Student: The target is a polymer-forming cytoskeletal protein from Clostridia: MFSVKESKNMTRIDSLIGEQCKVVGDLSGKGLLKIDGSIEGNITWDDDVILGVLSTINGNLTCKNAIVAGKIHGNVVCNGSLSVEGSGKIVGDITIETLSVKEGGIINGNCSVVKKENHYETLED

The starting antibody Fv is: VH: QVQLVQSGAEVKKPGASVKVSCKASGYTFTDYDVHWVRQAPGQGLEWMGYINTPRGKTKYNEKFRGKATMTSDTSASTAYMELSSLRSDDTAVYYCARGQERSQSLDYWGQGTTVTVSS VL: DIVMTQSPSTLSASVGDRVTITCKASQDILGLLAWYQQKPGKAPKLLISDGGELESGVPSRFSGSGSGTEFTLTISSLQPDDFATYFCQQVVLDPGTFGQGTKLEIK

A model of the two together, with the target as the first chain:
């Protein structure tokens, strides 16, 4: 007999690209990703992504929710929310459901908002 | 078996400086960052910054920029924090603690070093 | 900086009570939060790391949960050893900021 009860929404970083790491190539995966280093390539992620203050991304980002405290040169597609911190900078177009930009955050590009008006929403996975 | 042992209590006059040491044992020192946390009398915990032990890079809470200087000696598995231009409101217990790269939570703490600044 | 606000500031309870301590973040922290226990004159002790996992040696009566901006620490049946001050810490962005603390006192 086993229990299926668990702590919902308490999370941990599942994948980390450390400050000293540079990736040349594309990333894909799932789970919570934090990037403190440099990426030269595209990121296609099934879940949430955190870009640390020192991170640099040269390529496109697709994910669920994102917190951006670093720099992105490329387009960003979030199937959810995008939060740009005061240190964050995006040069490229963004497509998102919700956007929060803190004082000092920069987005240089077009913003497209996906309408959140749905007749029925499925339960979150 | 993981231990962080800090230097002893210090009593200082305003304007002086103090250097607190934090000697690590029971793990590979360069695999973890060392964080510093202060706790003023009767108060909560206040993150001061960390030092990346393999490379010596530091990150400071802006409140302590210019007040605190964090260094490490990897050959001695020891981290240091120096507080300069001490004032009476620098009186506190100063903790060192170990942080993992994947998790910024602090899993092992030193016993604390009480710094008292009085005229 | 991400501000962490705990409630209540002080909680009085009896042995055997179920208690909850709440921590609210000033923004979504994507579930990345840790809990600490501190007894007088002692260093803080990590109870629950990010991901909700109990640290080694922490009794199963402790649990963490929450989502978005609100998180709770629960003690299912309070024991004498549990009277202490509890802190949350967000671990999503540096600097990893702490809540102001919740003092759990014997009634």
């Amino acid at each position: 007999m086993f229990s299926v009860k668990e702590s919902k929404n308490m999370t941990r970083i599942d994948s980390l690209i450390g400050e000293q790491c540079k990736v040349v190539g594309d990333l894909s995966g799932k789970g919570l990703l934090k990037i403190d280093g440099s990426i030269e390539g595209n990121i296609t992620w099934d879940d949430d992504v955190i870009l640390g203050v020192l991170s640099t991304i040269n390529g496109n980002l697709t994910c669920k929710n994102a917190i951006v405290a670093g720099k992105i040169h490329g387009n960003v597609v979030c199937n959810g929310s995008l939060s740009v911190e005061g240190s964050g900078k995006i040069v490229g177009d963004i497509t998102i459901e919700t956007l929060s930009v803190k004082e000092g955050g920069i987005i240089n590009g077009n913003c497209s908002v996906v309408k959140k008006e749905n007749h029925y929403e499925t339960l979150e996975d | 078996q993981v231990q962080l042992v800090q230097s002893g209590a210090e009593v200082k006059k305003p304007g002086a400086s103090v250097k607190v040491s934090c000697k690590a044992s029971g793990y590979t020192f360069t695999d973890y960052d060392v964080h510093w946390v202060r706790q003023a009398p009767g108060q909560g915990l206040e993150w001061m910054g960390y030092i990346n032990t393999p490379r010596g890079k530091t990150k400071y809470n802006e409140k302590f920029r210019g007040k605190a200087t964090m260094t490490s000696d990897t050959s001695a598995s020891t981290a240091y924090m120096e507080l300069s231009s001490l004032r009476s409101d620098d009186t506190a217990v100063y903790y060192c603690a170990r942080g993992q790269e994947r998790s910024q939570s602090l899993d092992y703490w030193g016993q604390g070093t009480t710094v008292t600044v009085s005229s | 900086d991400i501000v962490m606000t705990q409630s209540p500031s002080t909680l009085s309870a009896s042995v055997g009570d179920r208690v909850t301590i709440t921590c609210k973040a000033s923004q979504d922290i994507l579930g990345l939060l840790a809990w600490y226990q501190q007894k007088p004159g002692k260093a803080p002790k990590l109870l629950i790391s990010d991901g909700g996992e109990l640290e080694s040696g922490v009794p199963s009566r402790f649990s963490g949960s929450g989502s978005g901006t609100e998180f709770t620490l629960t003690i299912s049946s309070l024991q004498p050893d549990d009277f202490a001050t509890y802190f949350c810490q967000q671990v999503v962005l540096d600097p990893g900021t702490f809540g102001q603390g919740t003092k759990l006192e014997i009634k």

Where do they meet?

Tutor: Every structure and effect here is predicted, with no measurements behind it. H: and L: mark heavy- and light-chain residues, numbered sequentially along each chain; target residues have no prefix. L:Gly31 and L:Gly51 form backbone-to-backbone hydrogen bonds with Thr11 in a target loop. L:Leu30, L:Val92 and L:Leu93 cover the strand residues Ile50 and Ile67, while CDR-H3 reaches Ile13 and Leu16.

Student: What do H:R55S and H:R102W do?

Tutor: Computed binding goes up, and this candidate becomes the parent sequence. In CDR-H3, H:Arg102 hydrogen-bonds to the Ile13 backbone but sits near the similarly charged Arg12. Tryptophan rests against Leu16, plausibly trading repulsion for hydrophobic contact. In CDR-H2, serine loses most of arginine's contact with Gln20, while H:Lys59 gains a salt bridge to Glu19. Either edit could be responsible.

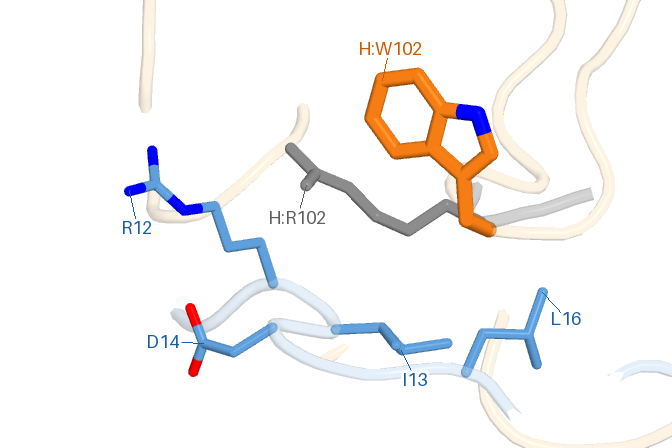
H:R102W near Arg12, Ile13 and Leu16, with the old side chain gray, the new one orange and target residues blue. Here and below, any dashes link polar atoms that lie close in one sampled model; some don't hold up in repeat predictions, and the text doesn't count them.

Student: What about H:Q104S with L:G51T?

Tutor: The pair is predicted to be very damaging. H:Gln104 only grazes Lys34, whereas L:Gly51 in CDR-L2 bonds to Thr11. A branched threonine may obstruct that close backbone approach, but the candidate has no reliable pose to inspect.

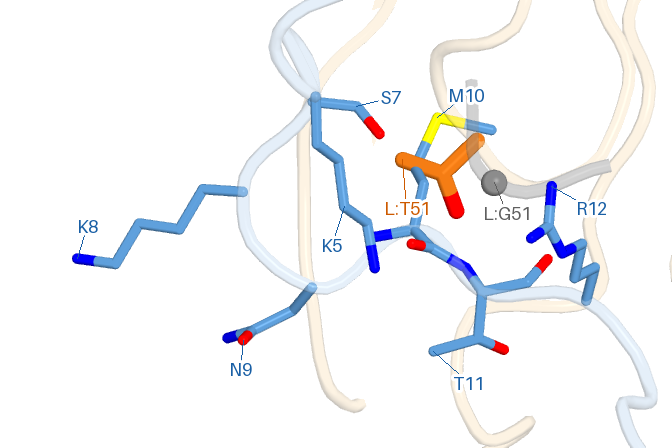
L:G51T laid onto the parent's pose, beside Met10, Thr11 and Arg12.

Student: And H:K57T with L:L30Y?

Tutor: Computed binding drops sharply. H:Lys57 hardly reaches Gln20, but L:Leu30 in CDR-L1 nestles against Asp48, Ile50 and Ile67. Tyrosine could be too bulky there, though without a trustworthy model of the complex that remains a guess.

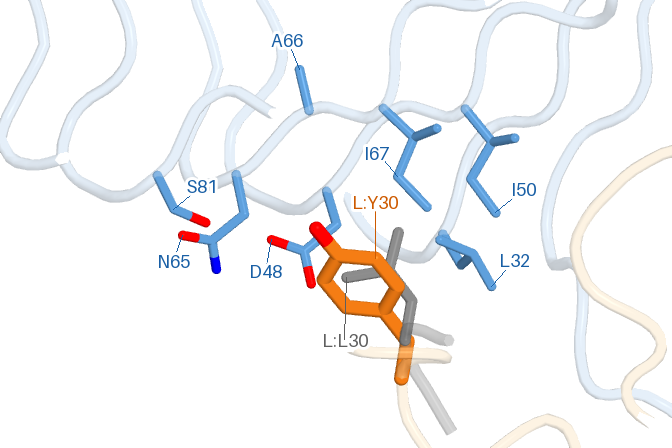
L:L30Y near Asp48, Ile50 and Ile67.

Student: How do L:G31A and L:D50K fare?

Tutor: They are predicted to be strongly deleterious, and no convincing arrangement emerges. Alanine may crowd the hydrogen bonds from L:Gly31 to Thr11. L:Asp50 lies against Arg12, so lysine could also bring repulsion.

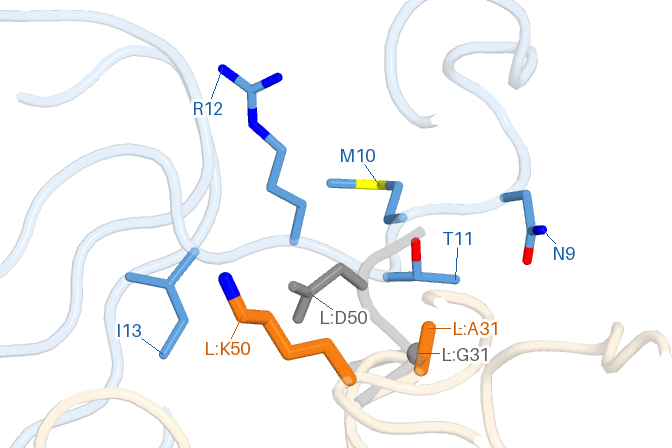
L:G31A and L:D50K beside Thr11 and Arg12.

Student: What happens with L:L30F and L:G51A?

Tutor: This candidate is predicted to bind worse. Phenylalanine touches more of the target than leucine, adding Leu32, Asn65 and Ala66, but the antibody shifts. L:Phe30 bonds through its backbone to Arg12 instead of Thr11, L:Ala51 and L:Gly31 lose Thr11, and L:Leu33 leaves Met10. Broader packing apparently cannot replace that hold on the loop.

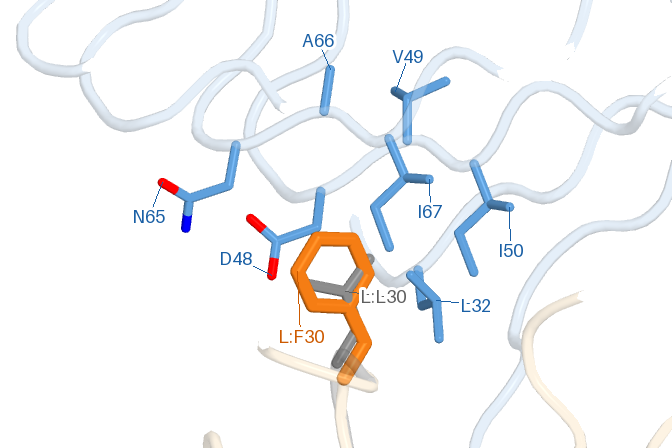
L:L30F among Leu32, Ile50, Asn65 and Ile67.

Student: Suppose the edits are H:W102E, L:Q27D and L:G51F?

Tutor: Computed binding falls steeply, leaving no dependable pose. Each edit is suspect: glutamate suits Leu16 poorly, aspartate may lose the hydrogen bonds of L:Gln27 to Glu85 and Lys102, and phenylalanine adds bulk where glycine meets Thr11.

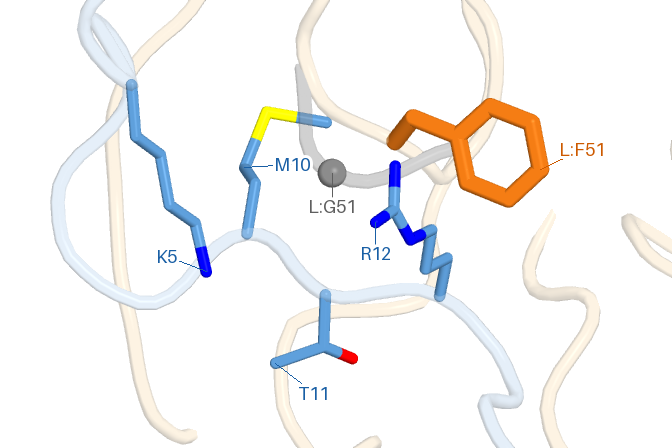
L:G51F laid onto the parent's pose, near Met10, Thr11 and Arg12.

Student: What about L:L30M with L:L93I?

Tutor: Together they are predicted to be beneficial, and both enter the parent sequence. Methionine keeps leucine's contacts, including the backbone bond to Thr11, and adds Leu32, Asn65 and Ala66. Its flexibility may let it fill the space without displacing the loop. In CDR-L3, isoleucine keeps Ile67 and exchanges Glu85 for the nonpolar Ile50 and Ala69. H:Gln104 also gains a hydrogen bond to Lys34.

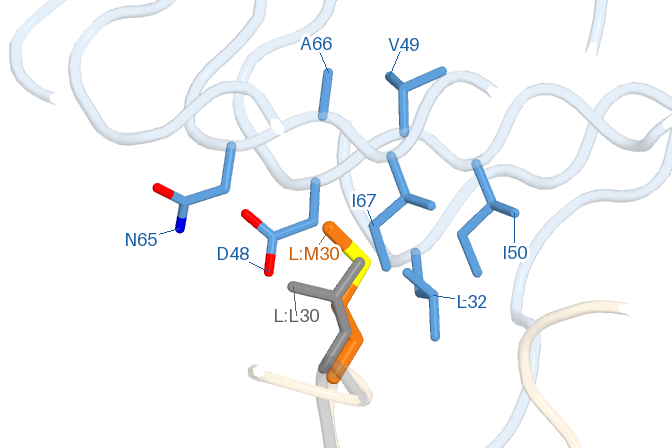
L:L30M among Leu32, Ile50, Ala66 and Ile67.

Student: And H:D33H with L:G52D?

Tutor: Computed binding goes down. Histidine in CDR-H1 merely brushes Glu19, where aspartate has no steady partner, and L:Asp52 loses glycine's faint contact with Met10. The pose moves, breaking the bonds from L:Met30 to Thr11 and H:Gln104 to Lys34.

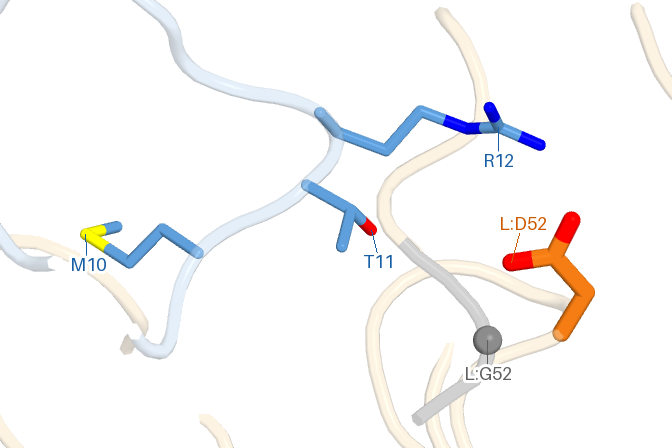
L:G52D near Met10, Thr11 and Arg12.

Student: What do H:K57R and L:E53S give?

Tutor: The combination is predicted to be harmful. Neither original residue has a steady contact. Arginine forms a salt bridge with Glu19 and touches Gln20, while serine skims Asn9. However, H:Gln104 loses its bond to Lys34, and H:Glu101 leaves Asp36. These mixed changes don't clearly explain the result.

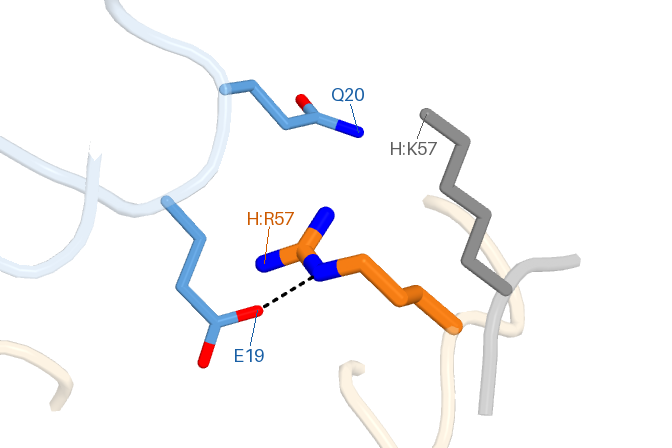
H:K57R beside Glu19 and Gln20.

Student: How about H:P54Y, H:K57R and L:G52D?

Tutor: That candidate is predicted to bind far worse. Arginine reaches Glu19 and Leu54, but neither H:Tyr54 nor L:Asp52 finds a steady partner. The antibody moves, H:Lys59 loses its own bridge to Glu19, and H:Glu101 loses Leu16 and the Glu19 backbone. The new salt bridge seems only to replace an existing one.

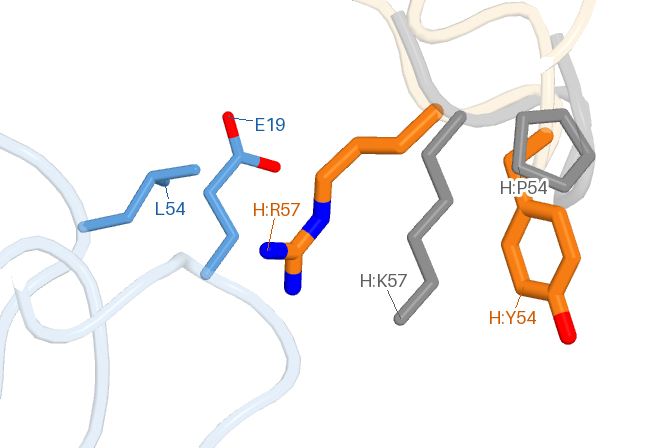
H:K57R and H:P54Y with Glu19 and Leu54.

Student: And L:G52D paired with L:E53S?

Tutor: This is predicted to be deleterious. Aspartate gives up glycine's light touch on Met10, which serine now just reaches. In the altered pose, L:Asp50 gains contacts with Thr11 and the Arg12 backbone, but H:Lys59 and H:Glu101 lose their bonds to Glu19.

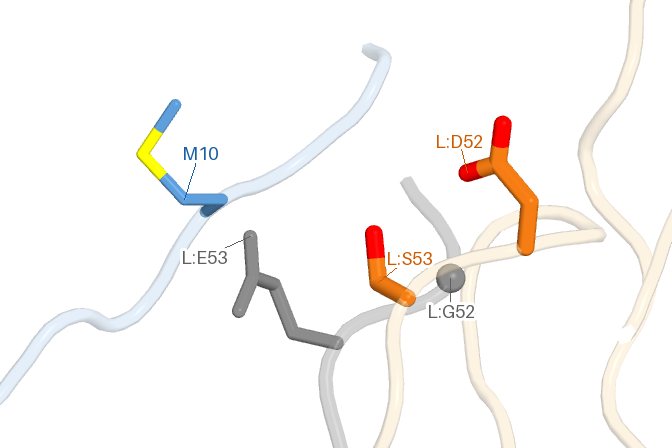
L:G52D and L:E53S beside Met10.

Student: What about just H:K57R and L:G52D?

Tutor: Computed binding declines. Arginine again bridges to Glu19, while H:Glu101 loses that residue's backbone and L:Asp52 stays unengaged. Every candidate carrying L:G52D changes pose, suggesting that glycine helps shape CDR-L2, although the edit never appears alone.

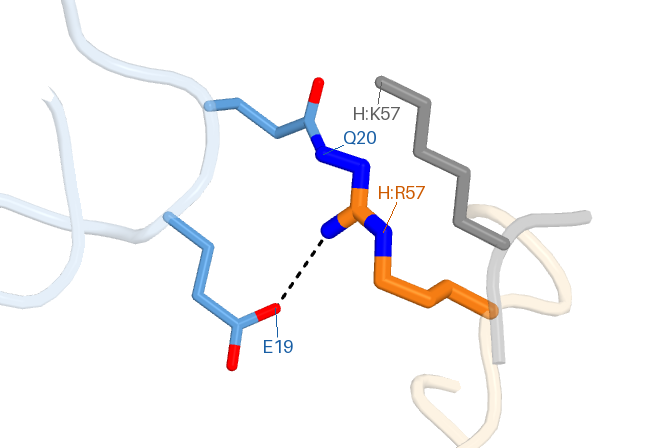
H:K57R near Glu19 and Gln20.

Student: What comes of H:P54Y, H:G99L and L:E53S?

Tutor: The trio is predicted to be advantageous and joins the parent sequence. None of the old residues contacts the target steadily. Now tyrosine lies against Gln20, and serine hydrogen-bonds to Arg12. Framework L:Gly66 gains a backbone bond with Met10, though the H:Lys59 salt bridge disappears. H:Leu99 has no lasting contact, so any contribution is probably indirect, perhaps through the shape of CDR-H3. The other two edits also occur in rejected candidates, so context seems to matter.

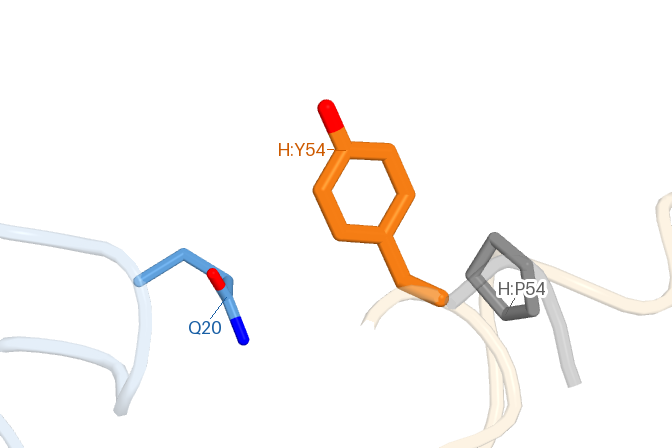
H:P54Y beside Gln20.

Student: And H:Y50S, L:M30W and L:G31H?

Tutor: They are predicted to be very harmful. Tryptophan hydrogen-bonds to Asp48 but lacks methionine's contacts with Thr11, Asn65 and Ala66. Histidine still bonds to Thr11, though without glycine's backbone-to-backbone pairing. Serine drops tyrosine's marginal contacts with Glu19 and Leu54. Nearby CDR-L1 residues lose Glu85, Arg12 and Met10, consistent with crowding.

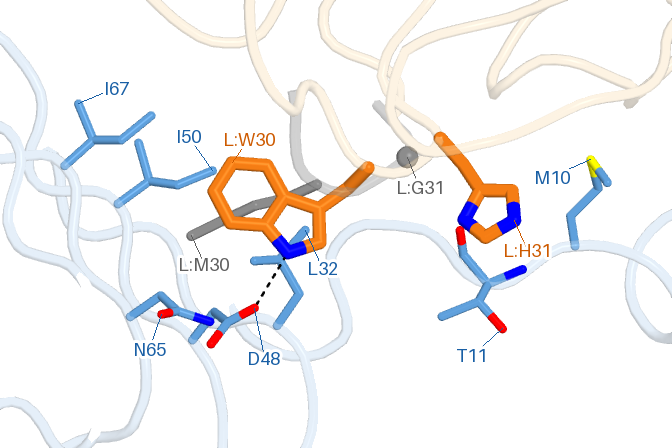
L:M30W and L:G31H with Met10, Thr11, Asp48 and Ile50.

Student: What do H:K59V and H:Q104Y do?

Tutor: They are predicted to be roughly neutral, so the parent sequence stays. Valine keeps lysine's contact with Val53 and adds Leu54. Tyrosine retains packing against Ile13 and Lys34, adds Leu16, and hydrogen-bonds to Asp36 instead of Lys34. Losses elsewhere, including the bond from L:Met30 to Thr11, may cancel these gains.

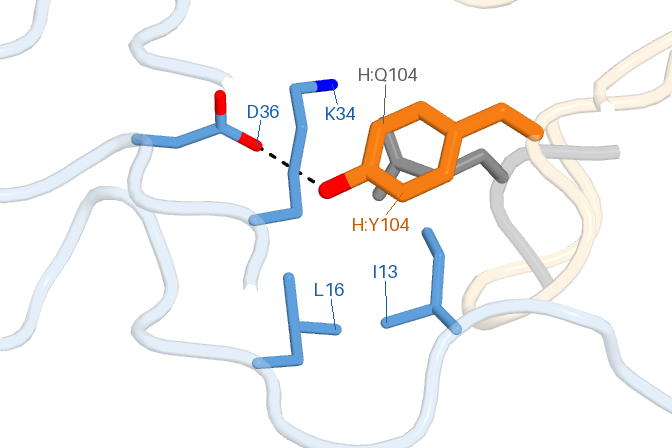
H:Q104Y among Ile13, Leu16, Lys34 and Asp36.

Student: How about H:E101D with L:S49G?

Tutor: Computed binding goes down. H:Glu101 leans on Leu16, despite the negative Asp36 nearby; the shorter aspartate only grazes Met10. The light-chain framework position has no steady contact either way. As the pose changes, H:Tyr54 leaves Gln20 and H:Trp102 leaves Ile13 and Ser15, which may explain the decline.

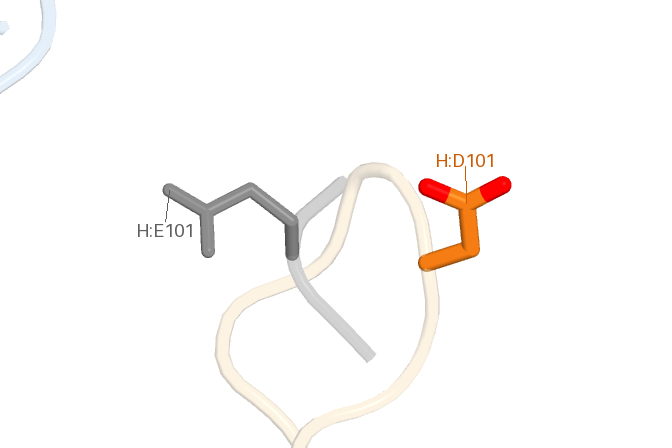
H:E101D with the parent laid onto the new pose and no target residue close enough to draw.

Student: Which sequence comes out best overall?

Tutor: The one carrying H:P54Y, H:R55S, H:G99L, H:R102W, L:L30M, L:E53S and L:L93I, which has a confidently modelled interface and is predicted to bind far better than the start: VH: QVQLVQSGAEVKKPGASVKVSCKASGYTFTDYDVHWVRQAPGQGLEWMGYINTYSGKTKYNEKFRGKATMTSDTSASTAYMELSSLRSDDTAVYYCARLQEWSQSLDYWGQGTTVTVSS VL: DIVMTQSPSTLSASVGDRVTITCKASQDIMGLLAWYQQKPGKAPKLLISDGGSLESGVPSRFSGSGSGTEFTLTISSLQPDDFATYFCQQVVIDPGTFGQGTKLEIK

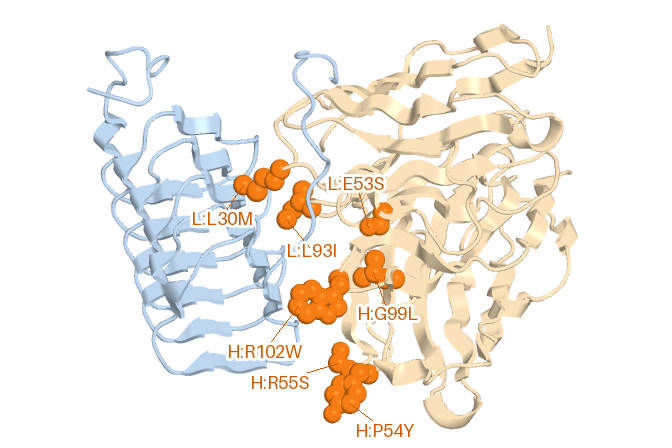
The whole final complex, with the target pale blue, the binder pale orange and side chains that differ from the start as orange spheres.

Student: So what does this target want from a binder?

Tutor: The predictions favor a close backbone fit along Lys8 to Arg12. That means glycines at L:31 and L:51 pairing with Thr11, glycine at L:52, and hydrophobic L:Leu33 and L:Phe71 around Met10. On the Ile50 and Ile67 surface, they favor flexible methionine at L:30, with aliphatic residues at L:92 and L:93. They also favor aromatics at H:102 against Ile13 and Leu16 and at H:54 against Gln20, plus hydrogen-bonding side chains at L:27, L:53 and H:104.

They disfavor aromatics at L:30, replacing those glycines, and adding a salt bridge from H:57 at the expense of existing contacts. Because the edits come in combinations, each single-position preference remains an inference.